The target was a CENP-V/GFA domain-containing protein. Its binding site consisted mainly of β-strands and adjoining loops, with one glutamate contributed by a helix.

Target sequence: MPDRNGGCLCGAVRYVLKSEPRSIAICHCTHCQRQSGSLFSFNLVIRETDYEQSGETTVFVDTGDSGHPVLRHFCGRCGSPILAISALMPGKVVVKAGTLDSLEGLQPHAEIYTDRAAEWLAPVPGAARFAQNV

Starting nanobody sequence: QVQLQESGGGSVQAGGSLKLSCAASGRSISTFVIGWFRQAPGQDREFVATIEPDGKTAYADSVKGRFTISRDNAKNTGYLQMNSLKPEDTAVYYCAALDAGYRVSPGELQYWGQGTQVTVSS

Here is the predicted structure of the unmutated complex.
């Protein structure tokens, strides 16, 4: 597969994904809503060894449902959310797909926290739905 | 680059105590979240405890009240005091350091040790 490129709005942070995502999901949880400033986050789970970045990110240490840290990386210059690192997913990074240069060939296989989804959003066709996390 | 080395593992009877150490080299880990994770055979790696740069701690429910995480930035080392050990605590314990500085430079985002075995006999 060709590499996938992305970055923040201002260009200060750029990245390359060197493999296909292990998981492709929409998360409707309220932390993802707030971090994205949107109704959901489109998340790609990828091995850290397949993620390469240039430019610095700023980190906000958030807390997940079990109290574990979630390290949310964003561009400190323009605010674009780039990735998250969850203590529950060792060796993985969760890339925010809205920062990719192209979304071609990416379709979510799952929606999680659908009990928090905006009521007027139609379900994504073909995606498995989970009211909470998986 | 950061390298992590765990120590302090071993065998102990149920009810006993062990103290794990995680020594870091390469650079200071004072701006990292330091964490302990464990993996029993045939199971996924699970969260045990974390300590943030500002001292905020979090523990898995299964270890609350028995385990205490701490850090000594002068020694570039994290610790896990494990008391009242149970056979279900038997696992390989891994130290991790997650870079949580205000600005994180490009490079590895997570560092992991190779693990230390803890075995608790009934």
């Amino acid at each position: 597969m060709p590499d996938r490129n992305g970055g923040c709005l201002c260009g200060a942070v750029r990245y390359v994904l060197k493999s296909e995502p292990r998981s492709i999901a929409i998360c409707h949880c309220t932390h993802c809503q707030r971090q994205s400033g949107s109704l959901f986050s489109f998340n790609l789970v990828i091995r850290e060894t397949d993620y390469e970045q240039s430019g610095e990110t700023t980190v906000f240490v958030d807390t997940g449902d079990s109290g574990h840290p979630v390290l949310r990386h964003f561009c400190g210059r323009c605010g674009s959310p780039i990735l998250a690192i969850s203590a529950l997913m060792p060796g993985k990074v969760v890339v925010k797909a809205g920062t990719l240069d192209s979304l071609e060939g990416l379709q979510p296989h799952a929606e999680i926290y659908t009990d928090r989804a905006a009521e007027w959003l139609a379900p994504v066709p073909g995606a498995a739905r989970f009211a909470q996390n998986v | 680059q950061v390298q992590l080395q765990e120590s302090g593992g071993g065998s102990v009877q149920a009810g006993g105590s062990l103290k794990l150490s995680c020594a870091a080299s390469g650079r200071s880990i004072s701006t990292f979240v330091i964490g302990w994770f464990r993996q029993a055979p045939g199971q996924d790696r699970e969260f045990v405890a974390t300590i943030e740069p500002d001292g905020k701690t979090a523990y898995a429910d299964s270890v609350k009240g028995r385990f205490t995480i701490s850090r000594d930035n002068a020694k570039n080392t994290g610790y896990l005091q494990m008391n009242s050990l149970k056979p279900e605590d038997t696992a390989v314990y891994y130290c991790a350091a997650l870079d949580a500085g205000y600005r994180v430079s490009p490079g590895e985002l997570q560092y992991w040790g190779q693990g230390t075995q803890v075995t608790v006999s009934s």

All structures and binding changes came from computed predictions of each variant's interface, not from measurement.

Initially, the binder's CDR3 loop paired its Val104 backbone with target Thr57 and placed Leu109 and Gln110 against target Glu48 and Ile85. CDR2 met target Val61, Thr63 and Pro69, while framework residues covered target His68, Ala87 and Pro90. Each candidate added mutations to the running best, beginning with this nanobody. Residues below belong to the binder unless labelled as the target's.

## Candidate 1

With p.Gly101Arg, p.Pro106Leu and p.Glu108Met in CDR3, predicted binding came out much weaker than for the running best. Pro106 had rested against target Gln53, Ser54 and Gly55, while the other two positions made little contact. No reliable pose emerged, possibly because the added bulk disturbed the loop.

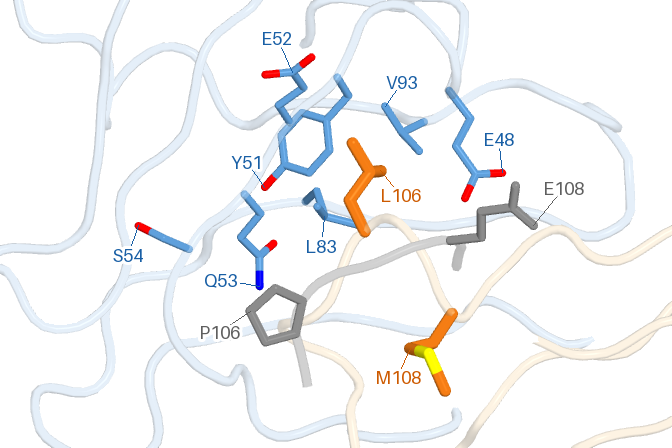
Mutations p.Pro106Leu and p.Glu108Met on the earlier pose near target Glu48 and Gln53, with old side chains gray, new ones orange and target residues blue. Only one of the repeated predictions is pictured each time, with dashes for its possible hydrogen bonds; the text goes by what most predictions agree on, which may be fewer bonds.

## Candidate 2

CDR3 received p.Leu98Met and p.Tyr102Pro, and the outcome was a large decline in predicted binding. Met98 still met target Leu71, but position 102 moved from target Thr58 to Glu56 as the pose shifted. Despite new contacts from Phe37 and Arg103, Val104 lost its backbone pairing and packing, suggesting that proline had distorted the loop.

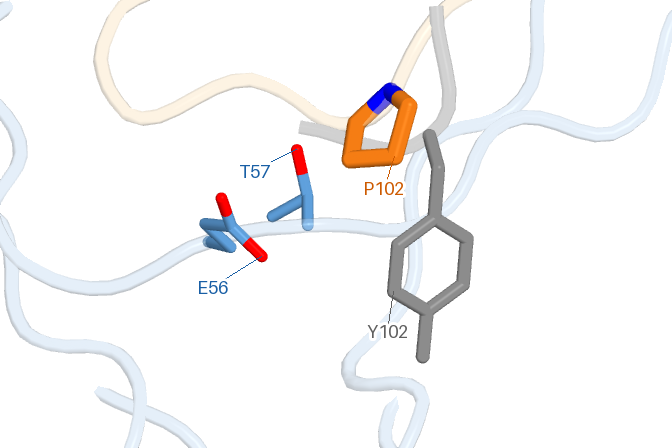
Mutation p.Tyr102Pro near target Glu56 and Thr57, with the old binder overlaid on the new pose.

## Candidate 3

The binder was modified through p.Glu52Asp and p.Lys56Pro in CDR2 and p.Val104Ile in CDR3, and its modelled affinity fell sharply. The original residues had engaged target Val61, Thr63 and Thr57, respectively. Both loops may have been disrupted, but the variant could not be placed with confidence.

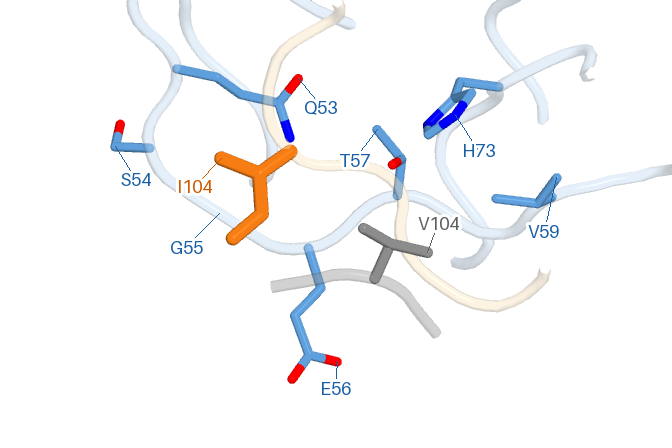
Mutation p.Val104Ile on the earlier pose, near target Thr57, Val59 and His73.

## Candidate 4

Following p.Asp99Glu and p.Ala100Leu in CDR3, the binder was predicted to bind far more weakly. Both original residues had only grazed the surface around target Val59 and Leu71. Longer side chains may have crowded it, although no dependable pose was available to show this.

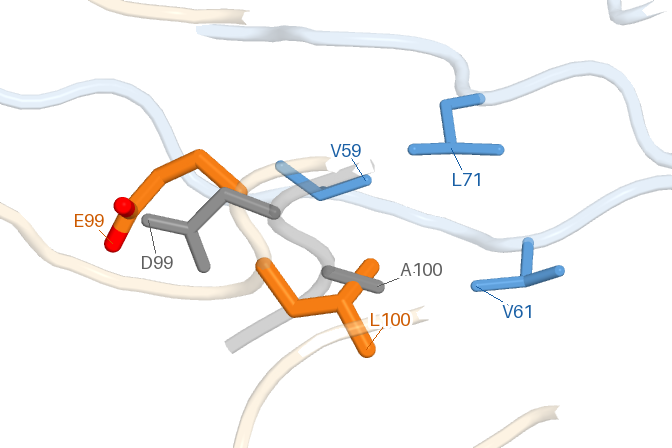
Mutations p.Ala100Leu and p.Asp99Glu near target Val59, Val61 and Leu71.

## Candidate 5

With p.Leu98Gly and p.Tyr102Pro, computed binding came out far below that of the running best. These CDR3 mutations removed side chains that had lain against target Leu71 and Thr58. They probably altered backbone flexibility too, and the binder's placement became uncertain.

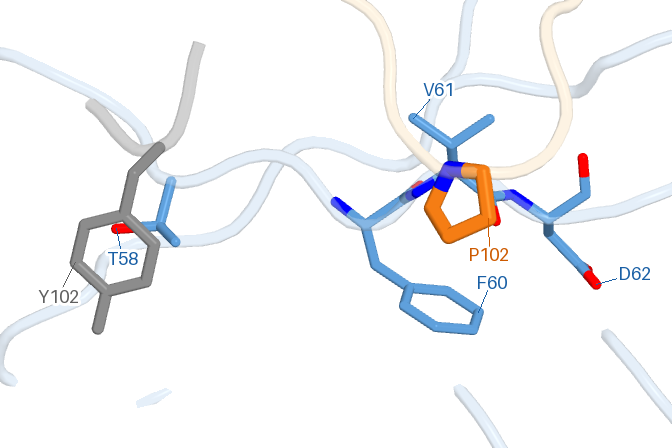
Mutation p.Tyr102Pro on the earlier pose, near target Thr58 and Phe60.

## Candidate 6

Two changes were made, p.Lys56Gln in CDR2 and p.Leu109Pro in CDR3, and predicted binding declined. Lys56 had hydrogen-bonded to target Thr63, while Leu109 had bonded to target Glu48 through its backbone and packed against target Leu83 and Ile85. The variant docked differently, with Gln56 on target Pro90 and Pro109 on target Ser66 and Leu88. Proline's lack of an amide hydrogen may have contributed.

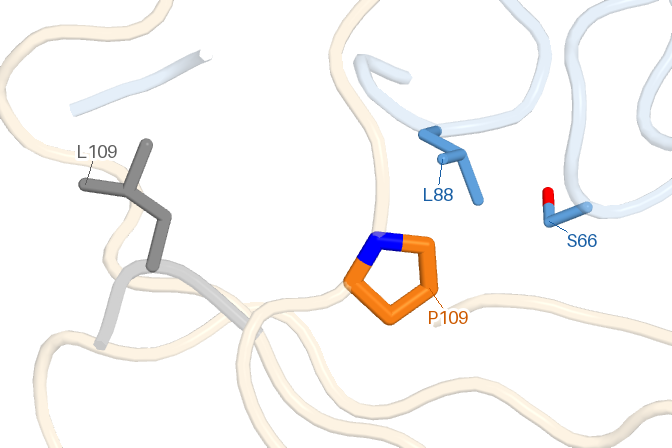
Mutation p.Leu109Pro near target Ser66 and Leu88, with the old binder overlaid on the new pose.

## Candidate 7

CDR3 was altered through p.Asp99His, p.Pro106Thr and p.Gln110His, and expected affinity fell. His99 stayed peripheral, Thr106 bonded to the backbone of target Gln53, and Gly101 gained backbone pairing with target Val59. His110 bonded to target Glu48 but lacked glutamine's bonds to the target Gly91 and Lys92 backbone, and Leu109 left target Leu83. These losses may have outweighed the gains.

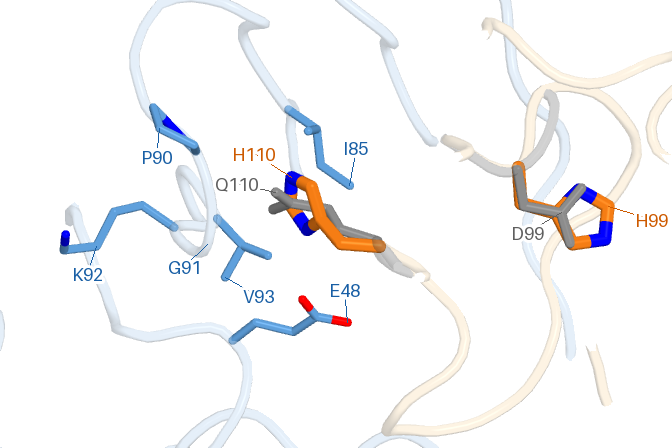
Mutations p.Gln110His and p.Asp99His, shown with target Glu48, Ile85, Gly91 and Lys92.

## Candidate 8

Following p.Tyr102Asp, p.Ser105Ile and p.Pro106Val in CDR3, modelled binding was much weaker. Tyr102 had leaned on target Thr58, Ser105 had hydrogen-bonded to target Glu56, and Pro106 had covered target Gln53 to Gly55. Losing the aromatic ring, the serine hydroxyl and proline's shape together could explain why no credible pose remained.

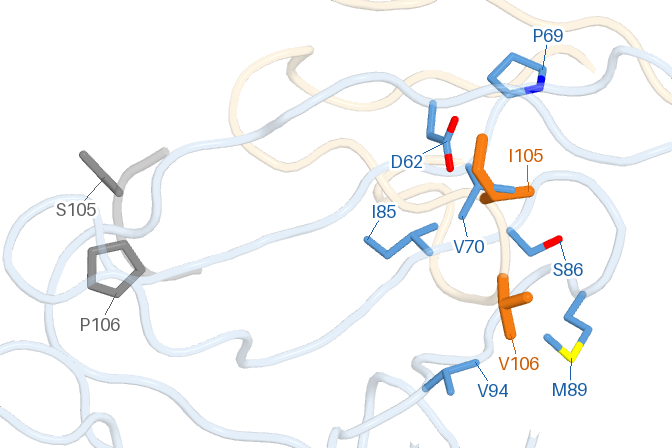
Mutations p.Pro106Val and p.Ser105Ile on the earlier pose, shown with target Asp62, Pro69 and Ile85.

## Candidate 9

With p.Val33Phe in CDR1, p.Glu52Leu in CDR2 and p.Val104Lys in CDR3, predicted binding came out far weaker. Val33 had brushed target Val61, Glu52 had packed against it, and Val104 had sat against target Val59 and His73. A long, charged lysine may have suited that last spot poorly, but the new geometry was unresolved.

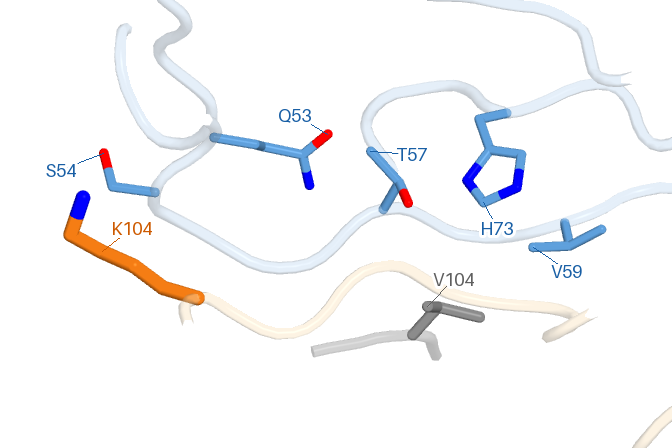
Mutation p.Val104Lys on the earlier pose, near target Thr57, Val59 and His73.

## Candidate 10

CDR3 received p.Asp99His and p.Gly101Glu, and the result was a steep decline in computed binding. Before and after, both positions only skimmed target Val59, with position 99 also near target Leu71 and His73. The contacts did not explain the loss.

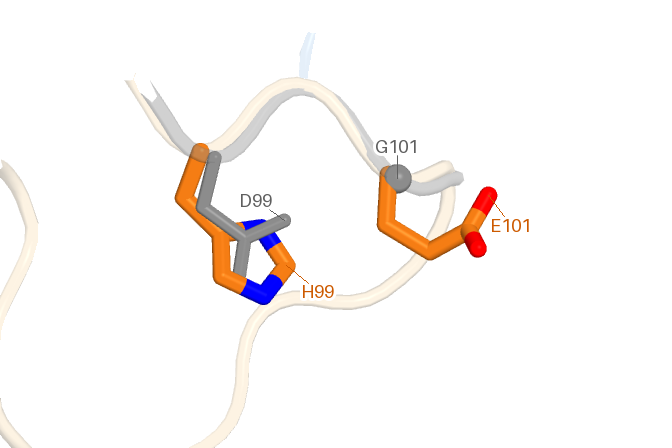
Mutations p.Asp99His and p.Gly101Glu, with no target residue close enough to be drawn.

## Candidate 11

The binder was modified through p.Ala100Gly and p.Val104Glu in CDR3, and its predicted affinity dropped greatly. Ala100 had made only marginal contact, whereas Val104 had packed against target Val59 and His73. No trustworthy pose was found, perhaps because partly burying a carboxylate there was costly.

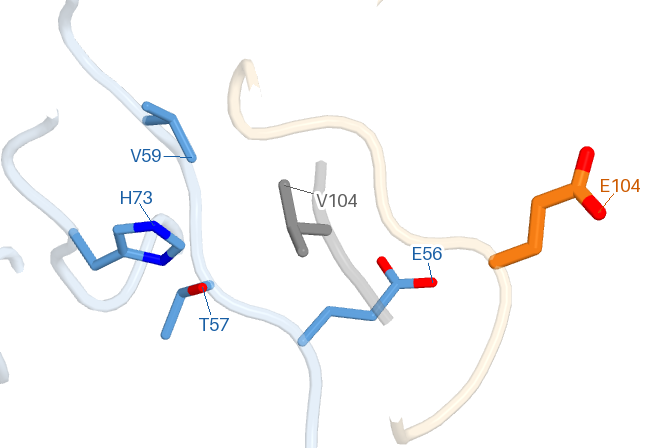
Mutation p.Val104Glu on the earlier pose, near target Glu56, Val59 and His73.

## Candidate 12

Following p.Ala100Pro and p.Pro106Leu, the binder was expected to bind much more weakly. Ala100 had lain loosely beside target Val59, Val61 and Leu71, and Pro106 against target Gln53 to Gly55. Adding one proline and removing another plausibly reshaped CDR3, though the new contacts could not be assigned.

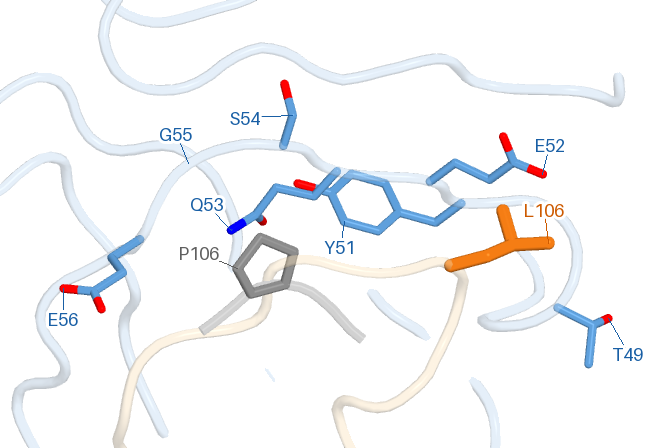
Mutation p.Pro106Leu on the earlier pose, near target Gln53, Ser54 and Gly55.

## Candidate 13

With p.Thr50Pro in CDR2 and p.Val104Ala in CDR3, modelled binding came out far weaker. Pro50 kept the contact with target Pro69, but Ala104 lost both the pairing with target Thr57 and the packing against target Val59 and His73. Ser105 released target Glu56, and Pro106 slid toward target Glu52. Valine had probably helped hold this segment in register.

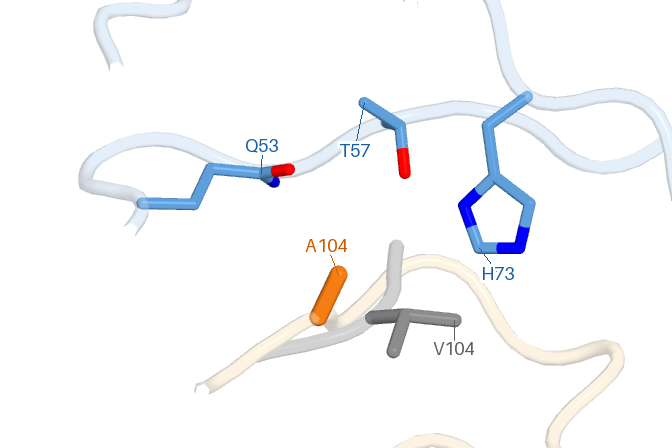
Mutation p.Val104Ala near target Gln53, Thr57 and His73, with the old binder overlaid on the new pose.

## Candidate 14

Two changes were made, p.Glu52Arg in CDR2 and p.Gln110Arg in CDR3, and predicted binding improved. Arg52 kept the packing against target Val61, reached target Pro69, and hydrogen-bonded to target Thr63 and the backbone of target Val61 and Asp62. Arg110 formed a salt bridge with target Glu48 while retaining the bond to the target Lys92 backbone.

Gly101 also paired with target Val59, although Tyr102 left target Thr58 and Leu109 left target Glu48. Arginine's reach and hydrogen-bond donors appeared to suit both sites, but neither mutation was tested alone. This candidate became the running best.

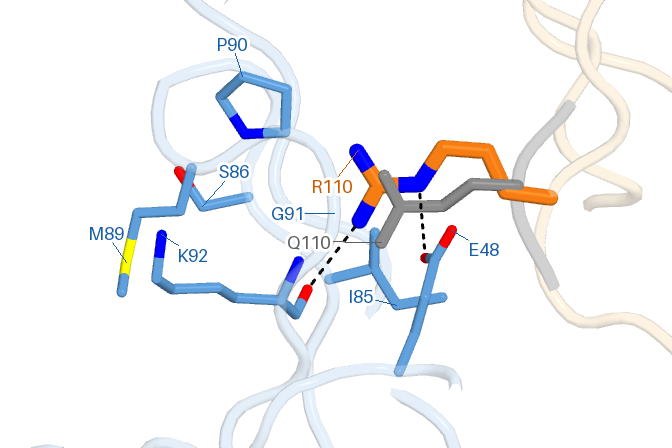
Mutation p.Gln110Arg near target Glu48, Ile85 and Lys92.

## Candidate 15

The new running best was altered through p.Ala58Val in CDR2 and p.Ser105Met and p.Arg110Lys in CDR3, and its computed affinity fell steeply. Ala58 and Ser105 had been at the fringe of the interface, whereas Arg110 had linked target Glu48 and Lys92. Lysine kept the charge but perhaps could not bridge both partners. The pose was too uncertain to confirm this.

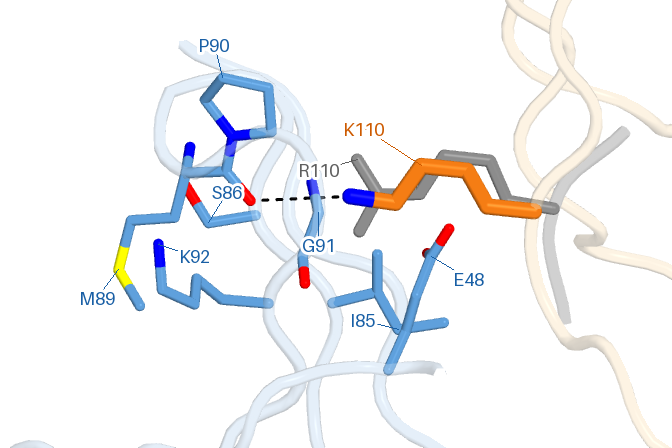
Mutation p.Arg110Lys near target Glu48, Gly91 and Lys92.

## Candidate 16

Following p.Leu98Met, p.Asp99Asn and p.Pro106Gly in CDR3, the binder was predicted to bind far more strongly. The new residues contributed little directly: packing loosened between position 98 and target Leu71 and between position 106 and target Gln53 to Gly55, and Asn99 remained peripheral.

However, Val104 gained backbone hydrogen bonds to target Gln53 and Thr57 while giving up target Val59, and Tyr102 returned to target Thr58. Glycine may have let the loop settle along the strand, though its effect was not isolated. All three mutations were carried forward with the two arginines.

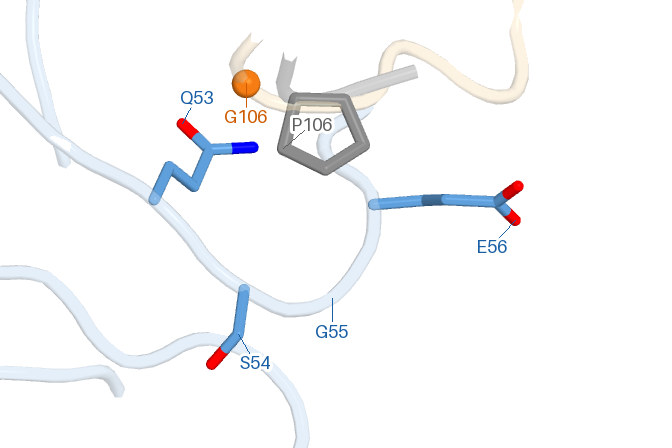
Mutation p.Pro106Gly near target Gln53, Ser54, Gly55 and Glu56.

## Candidate 17

With p.Thr50Arg in CDR2 and p.Gly101Tyr and p.Val104Phe in CDR3, predicted binding came out much weaker than for the running best. Thr50 had rested on target Pro69, and Gly101 and Val104 had paired with the backbone of target Val59 and Thr57. Larger side chains probably obstructed this close approach, and no convincing pose was obtained.

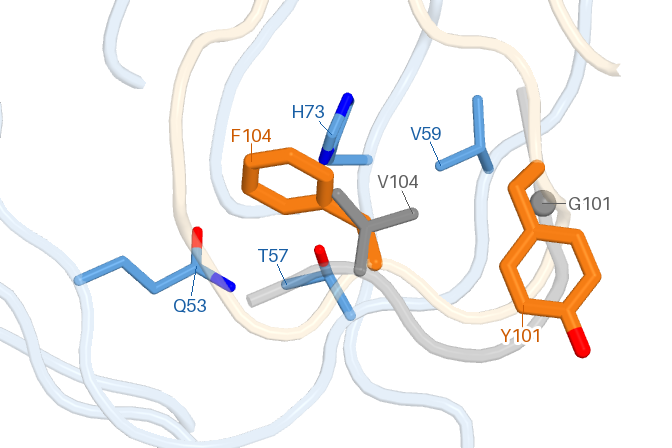
Mutations p.Val104Phe and p.Gly101Tyr near target Gln53, Thr57, Val59 and His73.

## Overall result and design preferences

Candidate 16 was the best design, carrying p.Glu52Arg, p.Leu98Met, p.Asp99Asn, p.Pro106Gly and p.Gln110Arg. Its interface was modelled with confidence, and its predicted binding was far stronger than that of the starting nanobody.

Final sequence: QVQLQESGGGSVQAGGSLKLSCAASGRSISTFVIGWFRQAPGQDREFVATIRPDGKTAYADSVKGRFTISRDNAKNTGYLQMNSLKPEDTAVYYCAAMNAGYRVSGGELRYWGQGTQVTVSS

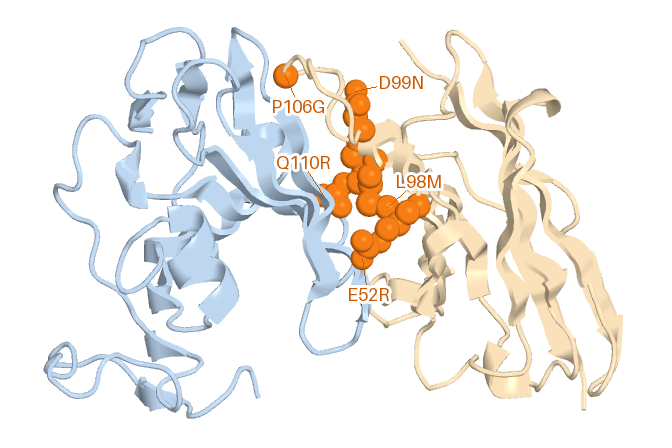
The final complex, with the target pale blue, the binder pale orange and side chains that differ from the start as orange spheres.

The predictions favored a CDR3 whose backbone bonded along target Thr57 to Val59, with glycine at 101, tyrosine at 102, valine at 104 and a flexible glycine at 106, accompanied by Met98 and Asn99. They also favored arginine at 52, bonding to target Asp62 and Thr63, and at 110, bridging target Glu48 and Lys92. Arg103 added a salt bridge to target Glu56. Hydrophobic support came from Val33 on target Val61 and Leu71, Leu109 on target Tyr51 and Ile85, and framework Phe37, Phe47 and Trp112 around the target's Ala87 to Pro90 loop.

The predictions disfavored candidates that replaced Val104 with smaller, larger or charged residues, gave position 101 a large side chain, put leucine, valine or threonine at 106, or introduced proline into CDR2 or CDR3. Because every candidate combined mutations, these preferences for individual positions remained inferences.